# Editing a nanobody against a Pseudomonas GAD-like domain protein

Target, a GAD-like domain protein from Pseudomonas: MRDEYLELFIDNMGEATSRREVPASSIDKYRGVLPDRLLAYWQQEGWAGYAGGRFWTVDPDEYTPLLREWIKRSELADIDDYHVIGRTGFGTFYLWGQRYHRKVTVSCADNWVLAMKGEVHTPNPDPDRSLGVFFAMAEPDDFDFEDIEENYLFERAVQRLGPLSESEMYGFVPALSAGGQARIENLQKLDVNVHLMILHQLSHG

Starting nanobody, numbered sequentially rather than by an antibody scheme: EVQLVESGGGVVQPGGSLRLSCVASRIIITGGPRAWYRQTPGNQRDWLATIYSNGIAYYADSVKGRFTVSRDNAKNTVYLQMNSLRPEDTALYYCRDRATKYWGQGTLVTVSS

The two are predicted to dock like this:
Amino acid sequence: MRDEYLELFIDNMGEATSRREVPASSIDKYRGVLPDRLLAYWQQEGWAGYAGGRFWTVDPDEYTPLLREWIKRSELADIDDYHVIGRTGFGTFYLWGQRYHRKVTVSCADNWVLAMKGEVHTPNPDPDRSLGVFFAMAEPDDFDFEDIEENYLFERAVQRLGPLSESEMYGFVPALSAGGQARIENLQKLDVNVHLMILHQLSHG
Amino acid sequence: EVQLVESGGGVVQPGGSLRLSCVASRIIITGGPRAWYRQTPGNQRDWLATIYSNGIAYYADSVKGRFTVSRDNAKNTVYLQMNSLRPEDTALYYCRDRATKYWGQGTLVTVSS
């Protein structure tokens, strides 16, 4: 049965449009590492896409090693142990810290890391509440990407390129870090793992 | 409590130059995109320039060639160098951090004799 946080998330984001069953081995691996509430959501909903593919819950194993490269040279690397718990259709990633919870967001597409200086060391006594609030406050526009004129891209990307599967993302070609512009005509539907590797090489090279 | 603080505004004669700064406090960002806007009374904010983490910048046609944006990631600061200023450049100048979507409070630039 969905809890009140997941109910709010579904009210805002809609039902999952794509699901993959989470293996029991993945649940067991992350017990004591990720919040019990997130593991319950994995059991109830799977790893899934929401709001047409704007936001995805993910297998942390697929993304965490690579996303740690984005924070490796920052002071964040010494603060917490991070795991990726979600992504957007444009390559923004939500990291969960074992000590301080939801503090770090990474955009691979435009190569930034966001964290609040005054909050990254703030003790959080209730990981399930912290996880629940993240879901309850989520809205589709939070997971969209602005073009160069600050207009949202997701609906236009779906119309132009078709919907995403769980293995896909919308990515700019050429990449923004290689001089590309954030414009609809520069988006392609790409394999997420292939494109993330390219973005990693361009940023960490 | 993210704060973006613009500074460097003032009064300058036509043809003069000013350098604006935008510092972000209380955030850890490794080069997120930042943009400059300006606004005159009764009008919408006009986009002027955006600078990305790698230093690549894009400009509105109205300021291309006269304005240059740059960044110092170590100080979490973005600059707008404004040259060959004209009376129509008189405006309140804003900085926006595109990762957090926060706006600064603005700094006033007046170009007059």
């Amino acid at each position: 049965m969905r809890d009140e946080y997941l109910e709010l998330f579904i009210d805002n984001m809609g039902e999952a449009t794509s699901r993959r069953e989470v293996p029991a081995s993945s649940i067991d691996k992350y017990r004591g590492v990720l919040p019990d509430r997130l593991l319950a959501y994995w059991q109830q909903e799977g790893w899934a896409g929401y709001a047409g593919g704007r936001f995805w819950t993910v297998d942390p194993d697929e993304y965490t090693p690579l996303l740690r490269e984005w924070i490796k040279r920052s002071e964040l690397a010494d603060i917490d142990d991070y795991h990726v718990i979600g992504r957007t259709g444009f390559g923004t990633f939500y990291l969960w810290g074992q000590r301080y919870h939801r503090k770090v967001t990474v955009s691979c597409a435009d190569n930034w890391v966001l964290a609040m200086k005054g909050e990254v060391h703030t003790p959080n006594p209730d990981p399930d509440r912290s996880l629940g609030v993240f879901f309850a406050m989520a809205e589709p526009d939070d997971f969209d990407f602005e073009d160069i004129e600050e207009n949202y891209l997701f609906e236009r990307a779906v119309q132009r390129l078709g919907p995403l599967s769980e293995s896909e993302m919308y990515g700019f070609v050429p990449a923004l870090s290689a001089g590309g512009q954030a414009r609809i005509e520069n988006l392609q539907k790409l394999d997420v793992n292939v494109h993330l590797m390219i973005l990693h090489q361009l940023s960490h090279g | 409590e993210v704060q973006l603080v613009e500074s460097g505004g003032g009064v300058v004669q036509p043809g003069g130059s000013l350098r604006l700064s935008c510092v972000a406090s209380r955030i850890i960002i490794t080069g997120g995109p930042r943009a400059w806007y300006r606004q005159t009374p009764g009008n919408q904010r006009d986009w002027l320039a955006t600078i990305y983490s790698n230093g690549i910048a894009y400009y509105a046609d109205s300021v291309k060639g006269r304005f240059t944006v740059s960044r110092d990631n170590a100080k979490n600061t973005v600059y707008l160098q404004m040259n060959s200023l004209r009376p129509e450049d008189t405006a309140l100048y804003y900085c926006r951090d595109r990762a957090t979507k926060y706006w600064g409070q603005g700094t006033l630039v007046t170009v007059s004799s």

All structures and binding effects described here were computed, not measured in a laboratory.

## Binder loops along the target surface

The first candidate carried A99W in CDR3, where alanine had rested against target W112. For this binder, the edit was predicted to hinder binding. No reliable bound arrangement emerged, perhaps because a bulky indole did not fit beside the target's own tryptophan. The starting design remained the baseline.

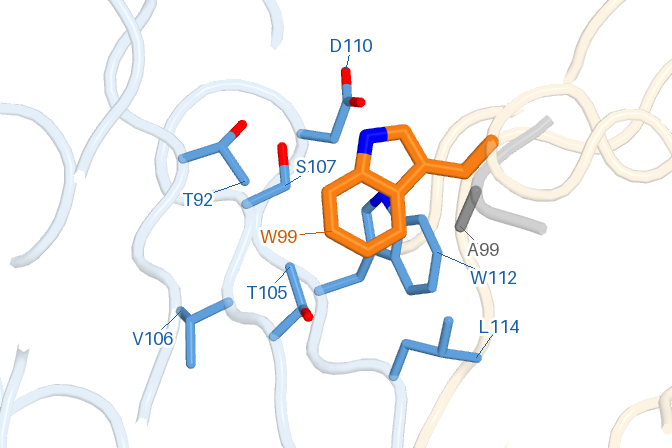
A99W, with the old side chain gray, the new one orange, and target residues including D110, W112 and L114 blue. Dashes in these pictures mark polar contacts in a single prediction; a bond that most other predictions lack is treated as absent in the text.

T30Y/A99S paired another edit of that alanine with one in CDR1, where T30 had lain against target V113 and hydrogen-bonded to its backbone. As a result of the pair, predicted affinity roughly held, and the baseline stayed. Y30 retained only the bond between backbones, while S99 still met target W112. Serine was probably small enough to stand in for alanine.

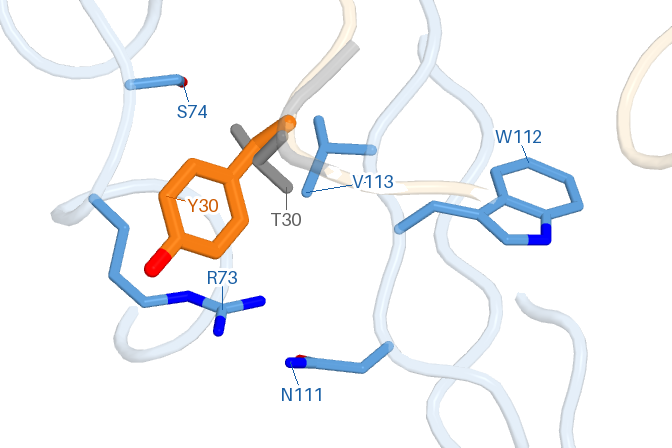
T30Y beside target N111, W112 and V113.

I27T/Y58Q changed a CDR1 isoleucine touching target M116 and a CDR2 tyrosine that contacted target I148 and Q181 and bonded to the backbone of G179 and G180. In silico, affinity hardly changed, and neither edit was kept. Both new residues only grazed the target. Binder I28 lost its backbone bond, but it and I29 found new packing that may have compensated.

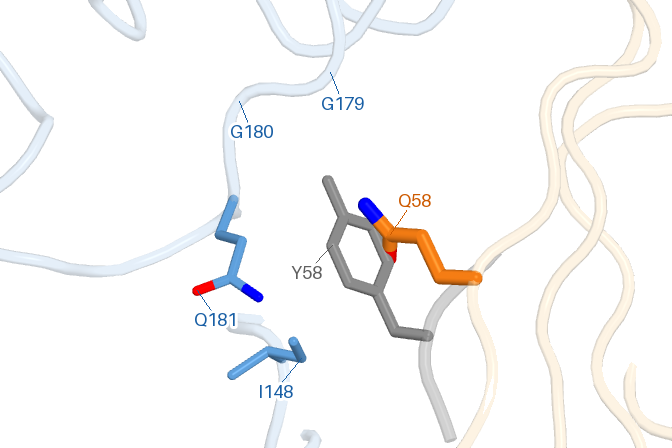
Y58Q near target I148, G179, G180 and Q181.

## CDR3 and the target's acidic loop

R98G removed a CDR3 arginine that formed a salt bridge with target E146 and a hydrogen bond to the D147 backbone. With it introduced, modelled affinity fell, and the edit was dropped. The binder could not be placed with confidence. Glycine offers this acidic loop no polar side chain and may also have loosened CDR3.

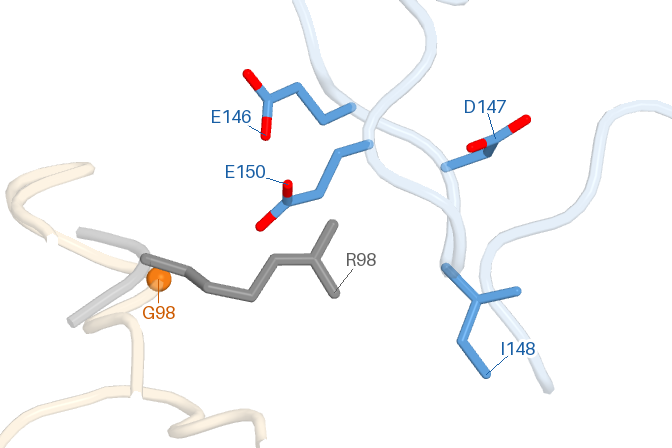
R98G beside target E146, D147, I148 and E150.

R98G/K101I repeated that edit and also replaced a CDR3 lysine loosely touching target D141, E146 and Y152. For this binder, the pair was predicted to hinder binding severely and was discarded. Again no dependable complex formed. Since R98G alone had cost less, K101I probably added harm by removing another positive charge near target carboxylates.

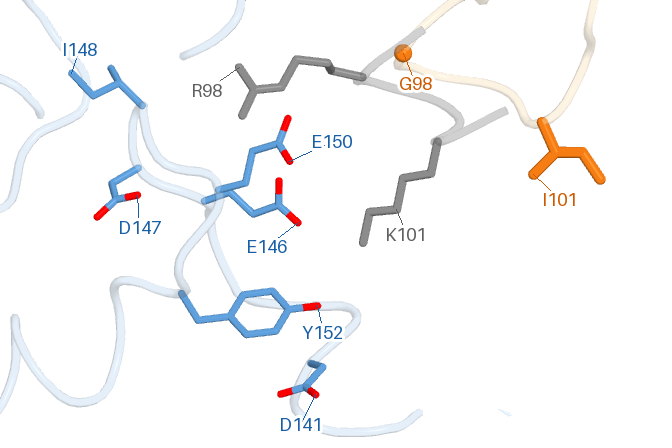
R98G/K101I with target D141, E146, E150 and Y152.

I56T/R96G altered a CDR2 residue at the fringe of target L176, A178 and G179, and a CDR3 arginine bridging target E146 and E150. As a result, computed affinity decreased sharply, leaving the baseline unchanged. The binder had no well-defined placement. Losing both salt bridges was a plausible cause, although the two edits were not separated.

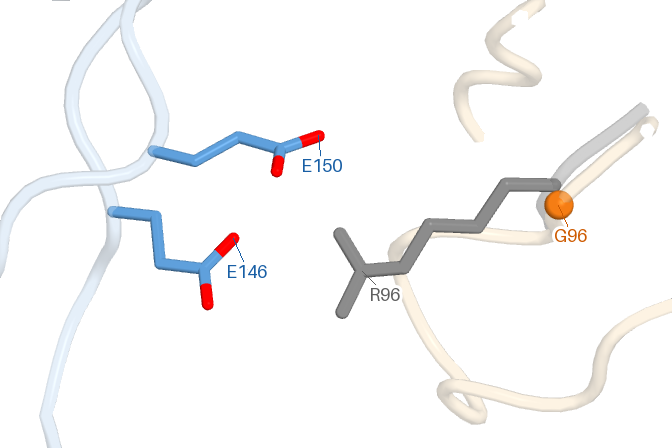
R96G with target E146 and E150.

## CDR1 and CDR2 at the target's helix, strand and loops

In I28F/I56N, the old CDR1 isoleucine had nestled among target E75, L76, A115 and K117, while I56 had made only glancing contact. In silico, the pair raised affinity, and it became the baseline. F28 met target E75, L76 and A115 and preserved the backbone bond to A115, while N56 remained peripheral. Binder R98 gained a salt bridge to target E150, and binder K101 a bond to target D141, although CDR2 lost hydrogen bonds. The ring may have filled its site better, but neither edit could be credited alone.

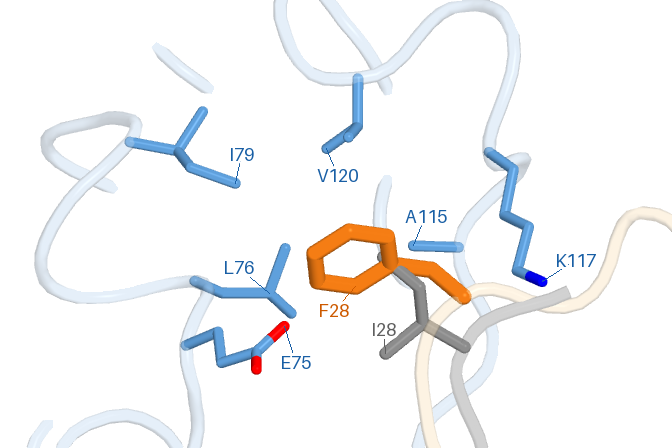
I28F among target E75, L76, A115 and K117.

F28I/P33V took that ring out again and replaced a CDR1 proline that skimmed target D110 and W112. With both introduced, predicted affinity held about steady, and the baseline stood. I28 touched target E75 and K117 with its backbone bond intact, and V33 leaned on target D110. Either valine offset the reversal or the ring mattered little by itself.

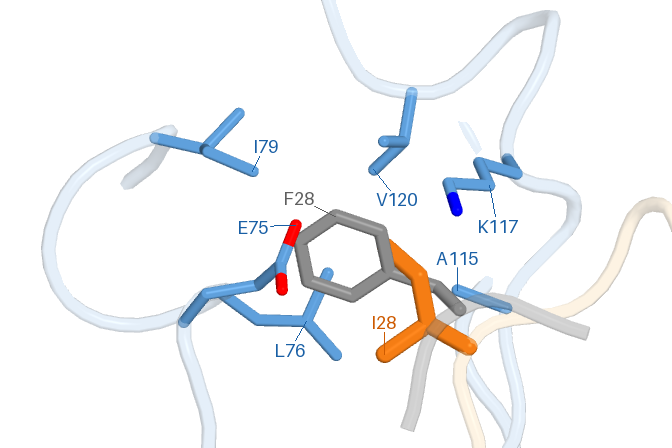
F28I among target E75, L76, A115 and K117.

T50N/R96L replaced a CDR2 threonine just reaching target E150 and the arginine paired with target E146 and E150. For this binder, the combination was expected to hinder binding and was set aside. Neither new residue kept a lasting target contact. Leucine cannot balance carboxylate charges, which likely contributed.

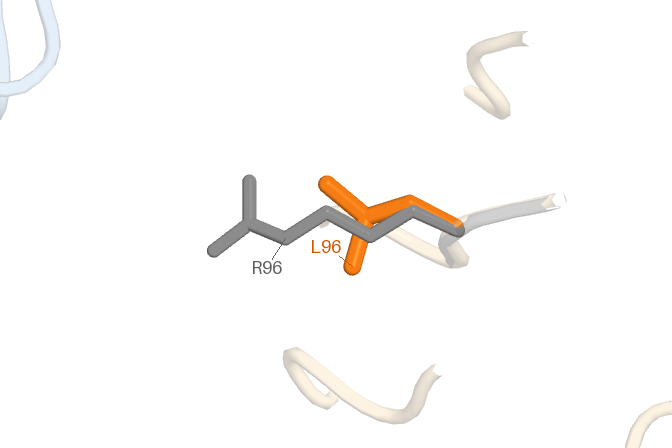
R96L, with the old binder overlaid on the new pose and no target residue drawn.

I27S/F28Y edited CDR1 neighbours, the first then touching target L114 and the second target E75, L76 and A115. The resulting affinity was computed to be about the same, so the pair was not adopted. S27 met target M116, and Y28 moved to target L114 without its former backbone bond. A new bond from binder S53 to target N111 may have helped offset that loss.

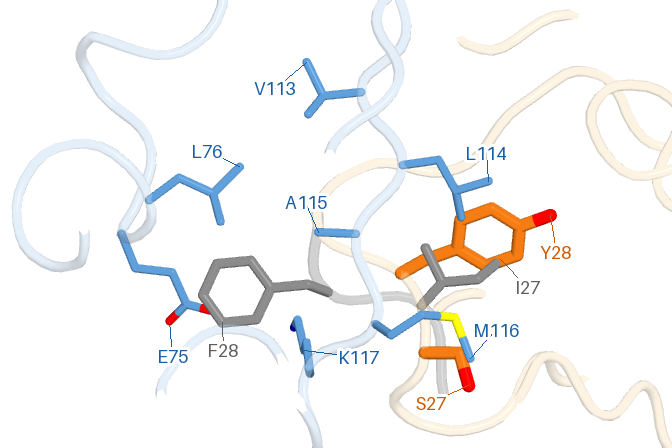
I27S/F28Y with target E75, L76 and V113 through K117.

## Charged positions around target E146 and E150

R96N changed only the arginine that bridged target E146 and E150. In silico, it lowered affinity and was not retained. N96 made no persistent contact, and binder Y37 and Y58 lost packing against target E150 and I148, respectively. This single edit suggested that position 96 needed arginine's reach and charge, which glycine and leucine also lacked.

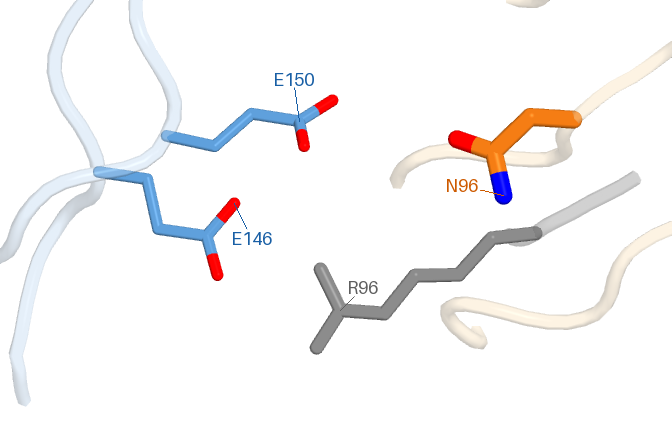
R96N with target E146 and E150.

K101W replaced a lysine that now hydrogen-bonded to the backbone of target D141. With tryptophan introduced, predicted affinity fell, so lysine stayed. W101 lay against target E146, while binder Y58 lost its packing on target I148 and Q181. A large neutral ring was probably a poor substitute for a cation on this acidic surface.

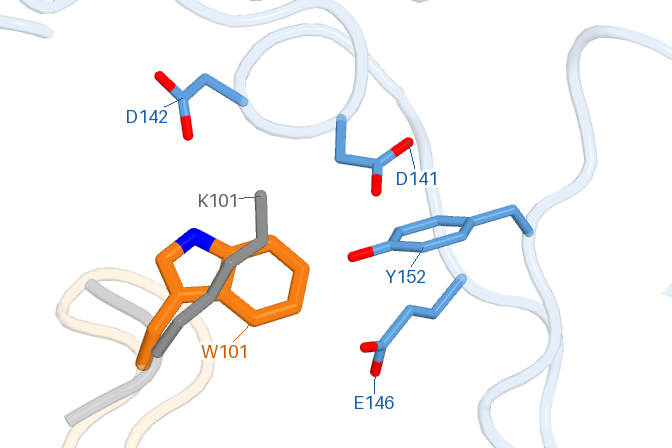
K101W near target D141, D142, E146 and Y152.

R98S shortened the arginine that formed salt bridges with target E146 and E150 and bonded to the backbone of E146 and D147. For this binder, the edit was predicted to help binding, and it joined the baseline. S98 hydrogen-bonded to target E150, and binder V2, A35 and W47 gained packing on target M116, E150 and I148, respectively, although binder T30 and K101 each lost a hydrogen bond. Serine may have allowed a closer approach while supplying a hydroxyl that glycine, tried on the earlier baseline, lacked.

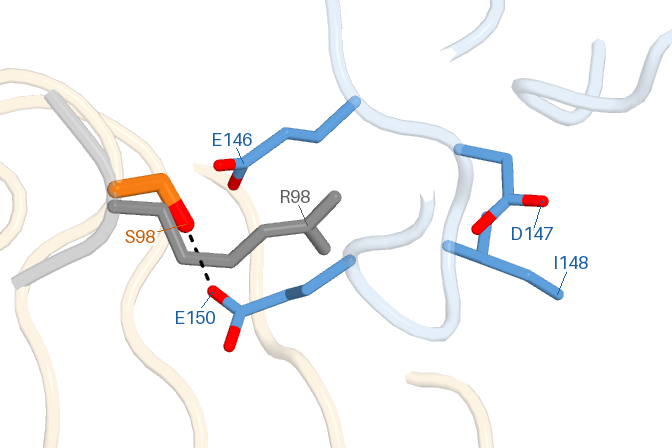
R98S beside target E146, D147, I148 and E150.

## Backbone pairing and the flanking loops

R26E/K101Y reversed the charge of a CDR1 residue whose backbone paired with target K117, and replaced the lysine then resting on target Y152. As a result, modelled affinity decreased greatly, and both edits were dropped. E26 scarcely reached the target, Y101 lay against target E146, and binder F28 left target E75 and L76. A more negative binder may have suited this largely acidic site poorly.

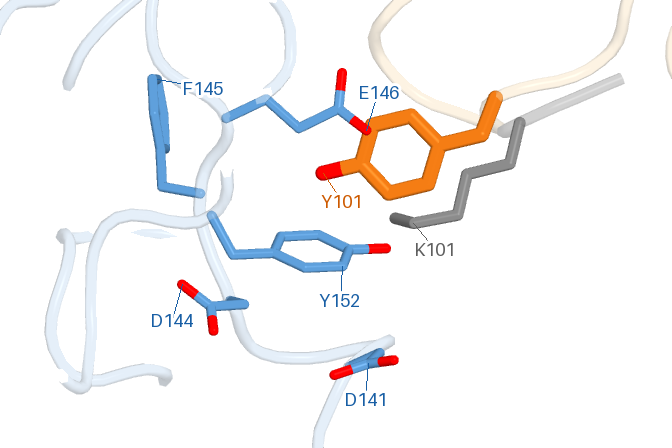
K101Y near target D141, E146 and Y152.

F28Y/S53N edited the ring seated among target E75, L76, A115, K117 and V120, and a CDR2 serine bonded to the backbone of target D110. In silico, affinity rose, and both edits were carried forward. Y28 preserved the ring's contacts, N53 bonded to the backbone of target N111, and binder T30 regained its pairing with target V113. Better alignment along the strand was a possible reason, though the separate contributions remained unknown.

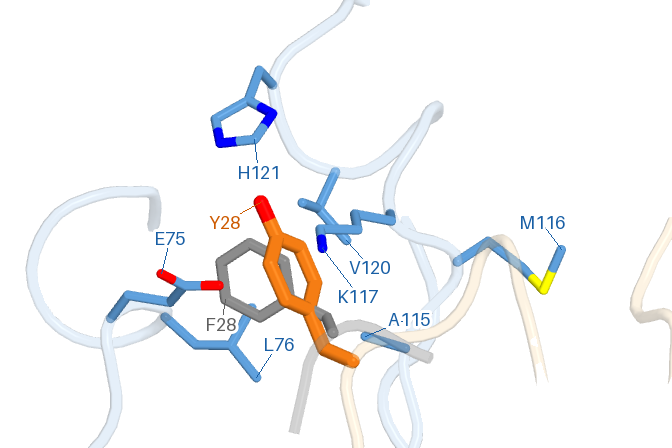
F28Y among target E75, L76, A115, K117 and V120.

I27E/Y58L replaced an isoleucine lying across target L114 and M116 and the tyrosine against target I148 and Q181. With these introduced, computed affinity fell steeply, and the baseline was kept. E27 formed a salt bridge and a backbone bond with target K117, and L58 touched target G179 and Q181. However, binder R26 and T30 lost their backbone pairing, suggesting that CDR1 had slipped along the strand at a cost the new salt bridge could not repay.

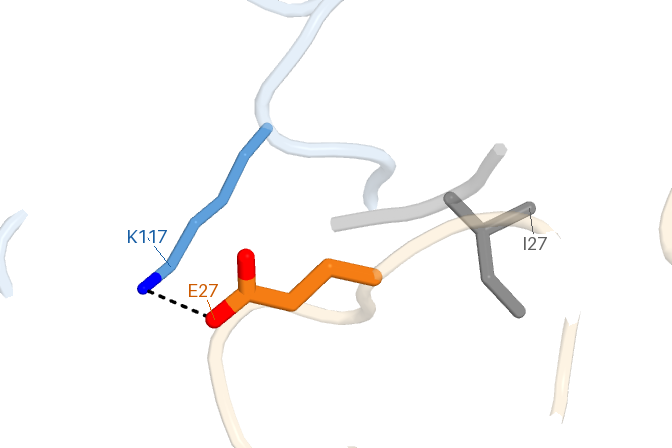
I27E and target K117, with the old binder overlaid on the new pose.

A35Y/K101N enlarged a CDR1 alanine touching target E150 and removed the lysine now salt-bridged to target E146. For this binder, the pair was predicted to hinder binding greatly and was discarded. No trustworthy complex emerged. Crowding at position 35, lost charge at 101, or both could have been responsible.

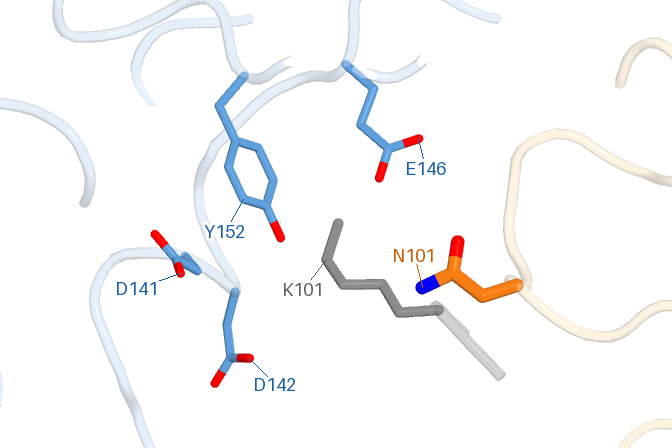
K101N near target D141, D142, E146 and Y152.

## The whole interface

The best design carried I28Y/S53N/I56N/R98S. It had a confidently modelled interface and was predicted to bind far better than the starting nanobody.

Final sequence: EVQLVESGGGVVQPGGSLRLSCVASRIYITGGPRAWYRQTPGNQRDWLATIYNNGNAYYADSVKGRFTVSRDNAKNTVYLQMNSLRPEDTALYYCRDSATKYWGQGTLVTVSS

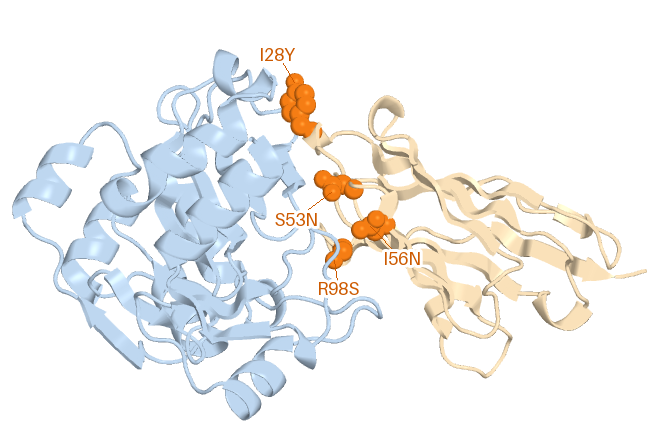
The final complex, with the target pale blue, the binder pale orange, and side chains differing from the start as orange spheres.

The predictions favored a binder that engaged both the target's strand and its acidic loop. Along the strand, the backbones of binder positions 26, 28 and 30 paired with target K117, A115 and V113. Hydrophobic binder I27 covered target L114 and M116, and an aromatic residue at 28 sat by target E75 and L76, although the ring's benefit was never isolated. In CDR2, N53 bonded to target N111, and Y58 rested on target I148 and Q181.

At the acidic loop, the predictions favored binder R96 for reaching target E146 and E150, lysine at 101, and a small polar serine at 98. Small side chains suited position 99 beside target W112, and possibly 35 beside target E150. They argued against removing the charge at 96 or 101, glycine at 98 and tryptophan at 99. Acidic residues at 26 or 27 also looked unfavorable, though each was tried only alongside another edit.